# Reading a minibinder's interface with ribosomal protein bL17

The starting design was an 85-residue minibinder that laid its third strand along a strand and loop of bL17, a protein of the bacterial large ribosomal subunit. All structures and effects on binding described here were computed, and none was tested in an experiment.

The target sequence: MRHSNSKRKFGRVKNQRRALMSSLALSLIVRGKIKTSEPKAKELRPFIEKLITNAKKGNPATRRLIISKLSNRSPEVKKLFEVIAPKYKDRNGGYTRLLKLGARKSDGAKMAVIEFV

The starting binder: DSVELRINVDGDKLYLEIDMESKVFEQTLKYTINIKGLSDEEIIEKVKKKIREVIESLEEYIKNLNEEQRKHVERLIELLKKLLQ

Co-folded model of the target and the binder:
């Protein structure tokens, strides 16, 4: 007997996490640094860095992928290609850094700043 | 507080990863260096040049940090400088 309910639940969690990552990535692109929970920042890092690496390639297939990953937000995609990615043409990775801020007093959530370097 | 240097050579390319982690800071840097025709001494100097660039970047960054954060990142800078020796 298969647990098809588990597969559906996992698929829905994956989609919600992708929407969260897209939203956080858009905020990071606009602001250059954002404050969020440490777990979210650690998950965002590989996501945004892969987008930057793909943006550096500049071919049409990678452009379409990035547009899709960023929810068709043309201004943020343009900034990624024209402002952010060119800063890192001489590097193969490590475009962000994470500054750990410790627990927030209100609820104890571990907070961090993620920013472009 | 730790600095980890990972080097992998594949053909004419050297892949350099510099992984820095502390209580308050994380950054991982990845480089590909073309080593075709280079002597061992030339390869080592190219790796050291990348490490110097990281140190310079961190020295600028610490100007934006509070005292506790700065102390931890300065320790990472110290560890990086030991790799140049």
């Amino acid at each position: 007997m298969r647990h098809s309910n588990s597969k559906r639940k996992f698929g829905r969690v994956k989609n919600q996490r992708r929407a969260l990552m897209s939203s956080l990535a858009l905020s990071l692109i606009v602001r250059g640094k954002i404050k969020t929970s440490e777990p979210k920042a650690k998950e965002l890092r590989p996501f945004i860095e892969k987008l930057i690496t793909n943006a550096k390639k500049g071919n049409p297939a990678t452009r379409r992928l990035i547009i899709s990953k960023l929810s068709n937000r043309s201004p943020e995609v343009k900034k990624l290609f024209e402002v952010i990615a060119p800063k890192y043409k001489d590097r193969n990775g490590g475009y962000t850094r994470l500054l750990k801020l410790g627990a927030r007093k209100s609820d104890g959530a571990k907070m961090a700043v993620i920013e472009f370097v | 507080d730790s600095v980890e240097l990972r080097i992998n050579v594949d053909g004419d390319k050297l892949y350099l990863e510099i992984d820095m982690e502390s209580k308050v800071f994380e950054q991982t840097l990845k480089y590909t260096i073309n080593i075709k025709g280079l002597s061992d001494e030339e390869i080592i100097e190219k790796v050291k040049k990348k490490i110097r660039e990281v140190i310079e970047s961190l020295e600028e960054y610490i100007k934006n940090l509070n005292e506790e954060q700065r102390k931890h990142v300065e320790r990472l800078i110290e560890l990086l400088k030991k790799l140049l020796q």

Backbone hydrogen bonds joined binder V24, E26, T28 and K30 to the target stretch from N92 to K100. Binder E26 also formed salt bridges with target K42, R45 and K100, while binder F25, Q27 and Y61 gathered around target R97. Each step below added mutations to the working design, meaning the best one so far, and they were carried forward only if predicted binding improved.

## The third strand and its leading loop

Step 1 swapped in K23Q+Q27D, which left a weaker predicted binder. Binder position 23 only grazed target K100 with either side chain. Binder D27 stayed against target R97 and added a salt bridge to it, but binder E26 lost its backbone hydrogen bond to target R45, and binder L29 came away from target R91. Those losses may have outweighed the new charge pair.

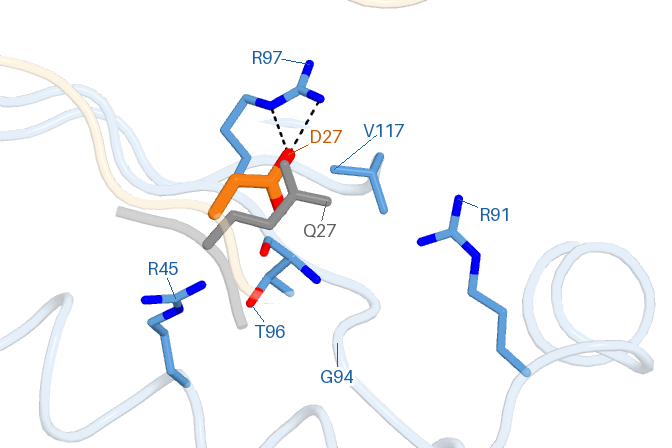
Binder mutation Q27D, with the old side chain in gray, the new one in orange, and target residues including R45, R91 and R97 in blue. Dashes in these pictures mark polar contacts in a single prediction; the description keeps to bonds found in a majority of the models.

Step 2, V24M+Y61D, made the modelled interaction weaker than the working design's. Binder V24 had bonded to target K100 through its backbone, while Y61, on the binder's first helix, had rested on target R97 and hydrogen-bonded to target E115. The mutant could not be placed reliably, so its contacts are unknown. Losing the ring and bringing an acid near E115 are plausible costs, though V24M may have contributed.

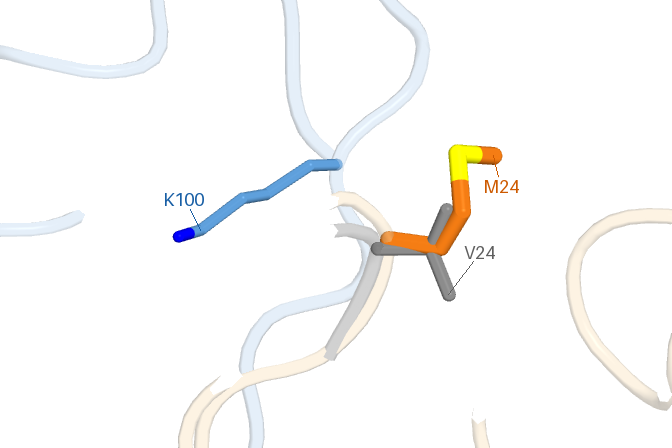
Binder mutation V24M beside target K100.

Per the model, step 3's E26W+L29V probably left recognition of the target intact. Binder W26 gave up the glutamate's salt bridges but kept the backbone bond to target L98 and lay against target K42, R45 and L98. Binder V29 still touched target R91, though not G94, and binder T28 gained a hydrogen bond to target R45. The broad ring and new bond may have offset the lost charge. With no gain, the pair was set aside.

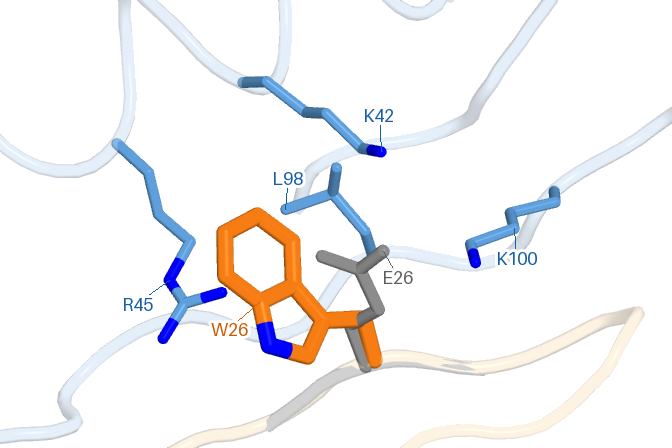
Binder mutation E26W among target K42, R45, L98 and K100.

After F25Y+S57D in step 4, the interface was predicted to be far more stable. Binder Y25 kept the ring contact with target R97 and added a hydrogen bond, a natural fit for arginine's flat, polar tip. Binder S57 had brushed R97, whereas D57 had no consistent partner at this stage. Binder Q27 gained a bond to the backbone of target G94, and binder E26 lost its backbone bond to target R45. The tyrosine offers the more visible explanation, but neither mutation was tried alone. Both entered the working design.

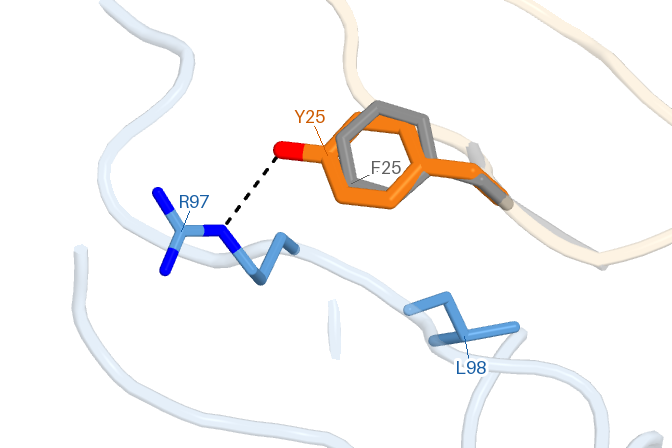
Binder mutation F25Y beside target R97 and L98.

Step 5 evaluated E26Y+K50R, which badly hurt predicted binding. Binder Y26 held the backbone bond to target L98 and leaned on target R45, but the salt bridges to target K42, R45 and K100 disappeared, as did the bond from binder Q27 to target G94. Binder position 50 only skimmed target D90 either way. Unlike tryptophan, tyrosine did not spread onto K42 and L98, so it may have offered too little in exchange for the charge.

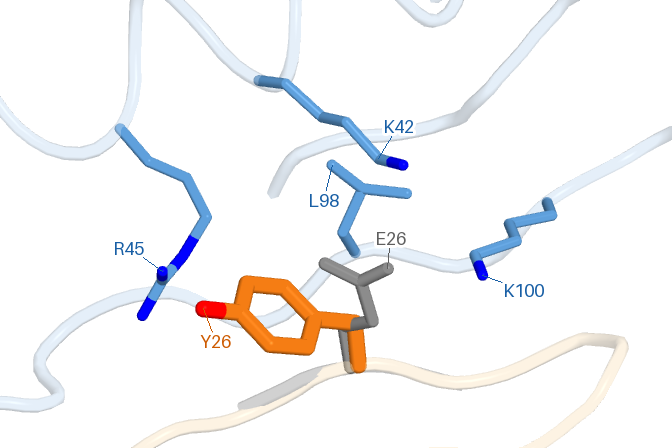
Binder mutation E26Y with target K42, R45, L98 and K100.

## Along the strand, from the target's loop to its basic patch

Swapping in T32I+E68Y at step 6 gave a stronger predicted binder. Binder I32 retained the backbone hydrogen bond to target N92 and replaced threonine's side-chain bond with packing against the same residue. Position 68, on the binder's second helix, had no lasting target contact before or after, and binder Q27 slipped off target R97. Isoleucine suits a strand and may fit N92 more snugly, although an indirect effect of Y68 remains possible. Both mutations were kept.

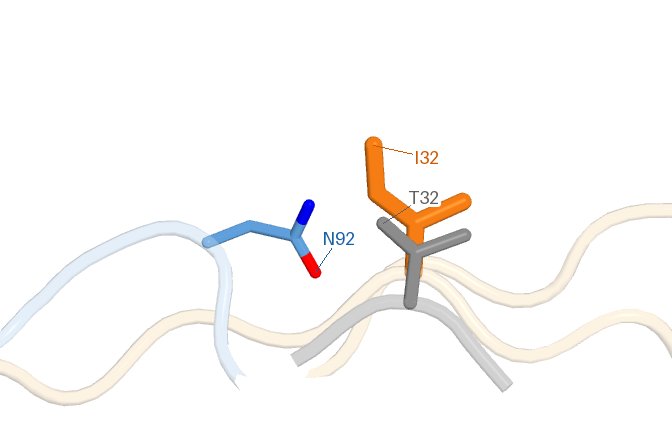
Binder mutation T32I beside target N92.

Relative to that working design, step 7's Y31K+I32S weakened the computed interaction. Binder Y31 had lain against target R91, whereas K31 touched target D90 and bonded to its backbone. Binder S32 traded packing on target N92 for a side-chain hydrogen bond, and binder Q27 and L29 lost their contacts with target G94. The new polar bonds apparently did not repay the lost packing along this loop.

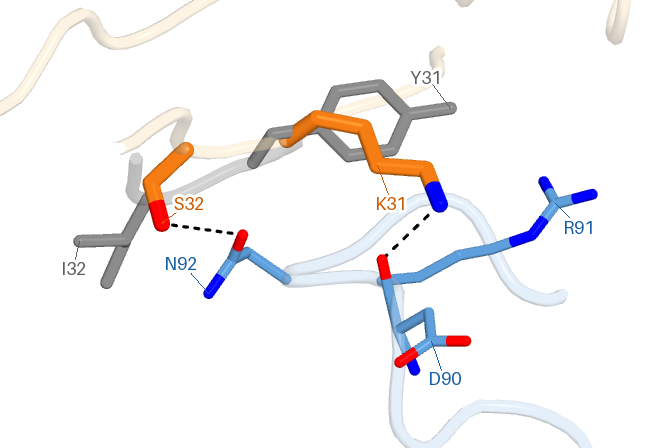
Binder mutations Y31K+I32S with target D90, R91 and N92.

In step 8, the model indicated that E26M+L29F probably impaired recognition severely. Binder M26 lay against target K42 and R45 and kept its backbone bond, but a neutral side chain cannot form salt bridges. Binder F29 touched target R91 but not G94, and binder Q27 exchanged its G94 bond for contact with target R97. Like tyrosine, methionine lacked both the charge and tryptophan's packing on target L98, a likely cost, though the bulkier F29 may share the blame.

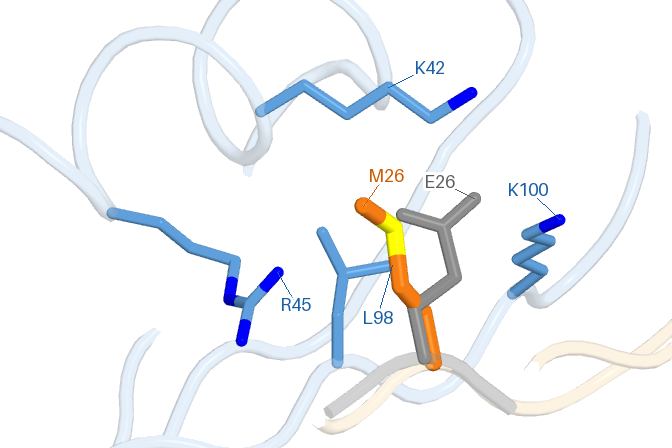
Binder mutation E26M among target K42, R45, L98 and K100.

## The first helix and the middle of the strand

The modelled interface after step 9, I7V+Y61F, was plausibly as stable as before. Binder position 7 had no regular contact with the target in either form. Without its hydroxyl, binder F61 lost the hydrogen bond to target E115, but it stayed on target R97 and reached target L99. Binder Y25 also lost its hydrogen bond to R97. This suggests that the ring at position 61 mattered more than the hydroxyl.

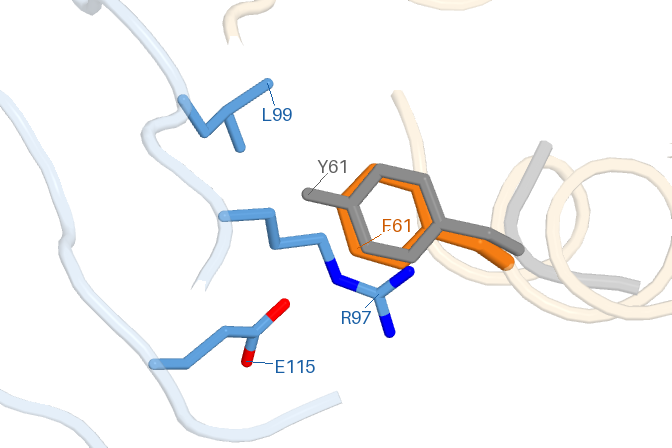
Binder mutation Y61F with target R97, L99 and E115.

Step 10 tested M20L+L29A, which neither helped nor hurt predicted binding. Neither side chain at binder position 20 engaged the target. Binder A29 kept only a faint touch where leucine had rested on target R91 and G94. Binder Y61 settled against target E115, while binder Q27 lost its G94 bond and binder K30 its packing on target N92. The leucine looked dispensable, but the working design stayed unchanged.

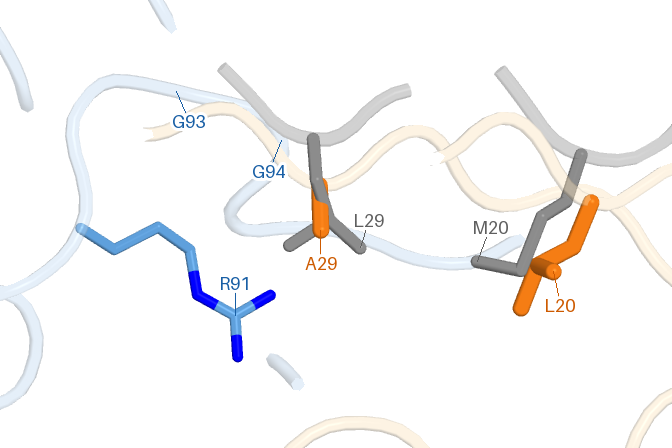
Binder mutations M20L+L29A, shown with target R91, G93 and G94.

Introducing Y61F+N64R in step 11 left an equally good binder in the prediction. Binder F61 again exchanged the bond to target E115 for contact with target L99. Binder R64 formed a salt bridge with E115, where asparagine had had no regular partner, but it also sat near the positive charges of target K33 and R97. Attraction and repulsion may have cancelled.

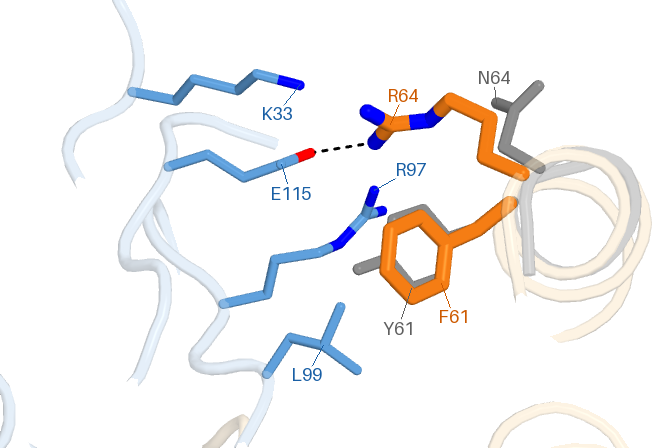
Binder mutations Y61F+N64R with target K33, R97, L99 and E115.

Step 12, Q27G+L29A, made the predicted interaction stronger than the working design's. Binder G27 gave up glutamine's bond to target G94 and only brushed target R45 and T96, while binder A29 hardly reached target R91. Between them, binder T28 switched its backbone hydrogen bond from G94 to R91, and binder Y61 gained packing on target E115. Smaller residues may have let the strand settle differently. L29A had been part of a neutral pair in step 10, which points toward the glycine or the combination. Both mutations were carried forward.

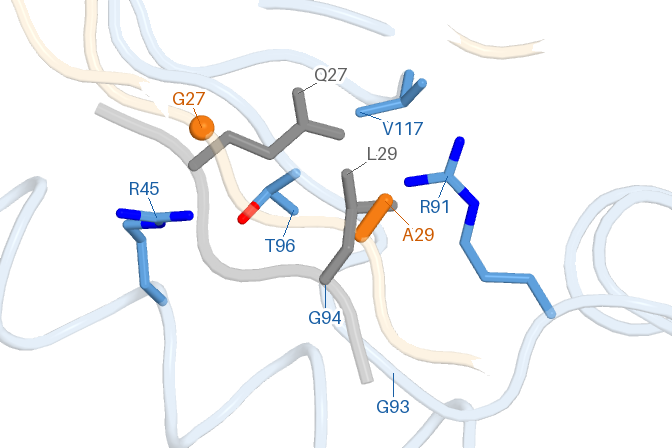
Binder mutations Q27G+L29A with target residues including R45, R91, G94 and T96.

## The aromatic side chains and their neighbors

According to the model, V24N+Y31T in step 13 probably impaired recognition. Binder N24 preserved the backbone bond to target K100, although nearby binder S22 lost its own. Binder T31 merely grazed target D90 and N92, leaving target R91 without the tyrosine ring. As in step 7, removing Y31 went with a loss, but the change in the binder's loop could also have mattered.

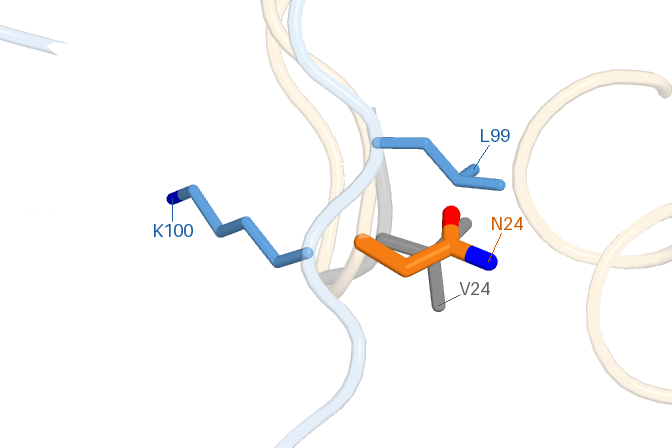
Binder mutation V24N beside target L99 and K100.

With A29Q+Y61W in step 14, the computed interface was plausibly less stable. Binder Q29 reached target R91 and V117, and binder W61 kept the tyrosine's contacts while adding target L99. Yet the backbone hydrogen bonds from binder T28 to R91 and from binder I32 to target N92 were lost. The extra bulk may have unseated the strand even as the side chains touched more of the target.

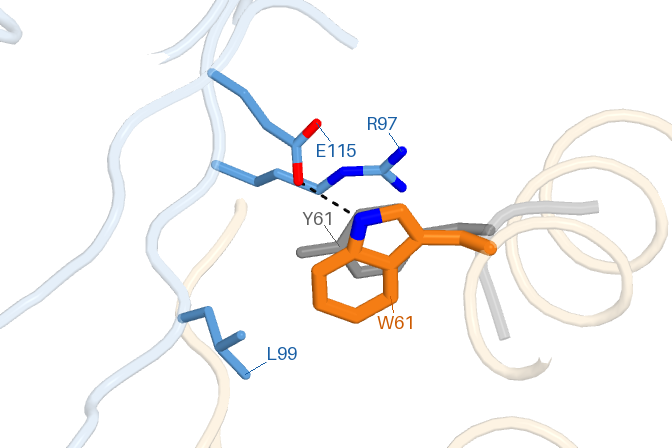
Binder mutation Y61W with target R97, L99 and E115.

Step 15 evaluated K30D+D57Q, which left predicted binding about the same. Binder D30 made the same backbone bonds to target N92 and G93 as lysine had, which may explain why reversing the charge was tolerated. Binder D57 had by now acquired a salt bridge with target R97 in the working design, and Q57 replaced it with a hydrogen bond to target R91. Neither mutation was adopted.

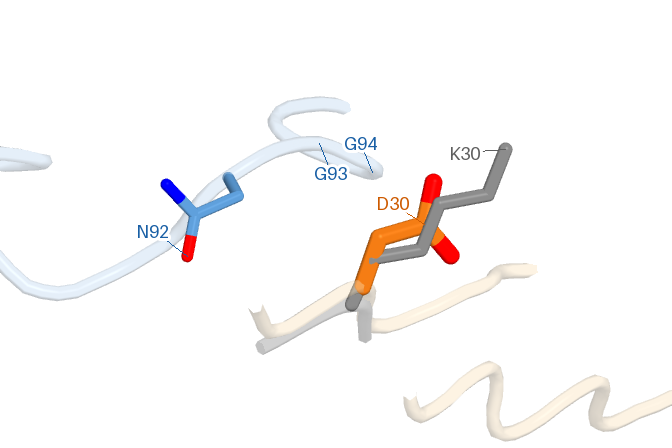
Binder mutation K30D alongside target N92, G93 and G94.

Swapping in V24E+Y25I at step 16 left a far weaker predicted binder. Binder E24 maintained the backbone bond to target K100, but binder I25 scarcely reached target R97, where the tyrosine had rested. Binder T28 also lost its backbone bond to target R91. A short, branched side chain probably cannot cover arginine as a flat ring does, although V24E was not tested separately.

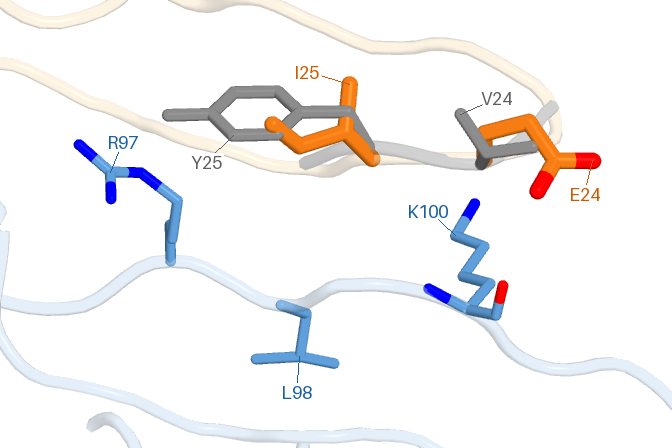
Binder mutations V24E+Y25I with target R97, L98 and K100.

## The whole interface

The best design overall was the one from step 12. It carried F25Y+Q27G+L29A+T32I+S57D+E68Y and was predicted to bind far better than the start, with a confidently modelled interface.

Its sequence: DSVELRINVDGDKLYLEIDMESKVYEGTAKYIINIKGLSDEEIIEKVKKKIREVIEDLEEYIKNLNEYQRKHVERLIELLKKLLQ

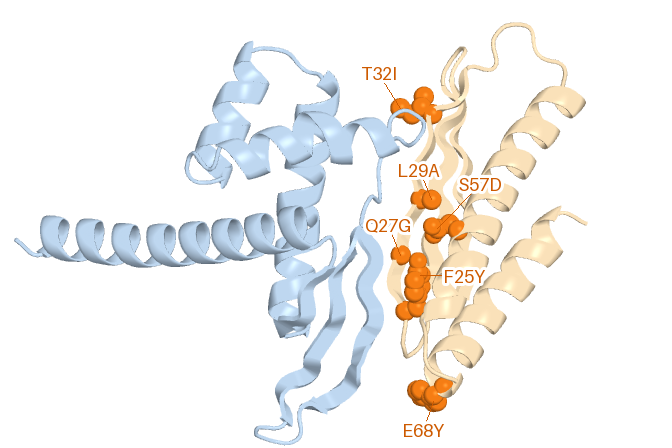
The final complex, with the target in pale blue, the binder in pale orange and the side chains that differ from the start as orange spheres.

The predictions favor a binder strand whose backbone stays bonded along target R91 to K100, through binder positions 24, 26, 28, 30 and 32. They favor small residues together at binder positions 27 and 29, with tyrosine at 31 against target R91 and isoleucine at 32 against target N92. Binder position 30 tolerated either charge.

Around target R97, they favor aromatic rings: tyrosine at binder position 25, and tyrosine or phenylalanine at 61. Glutamate at binder position 26 suits the basic patch around target R45 and K100, and tryptophan was the only replacement tried that held level.

Because mutations came in pairs, these preferences are inferences. They argue against removing the rings at binder positions 25, 31 and 61, against tyrosine or methionine at 26, and against adding bulk or a salt bridge at the expense of the strand's backbone hydrogen bonds.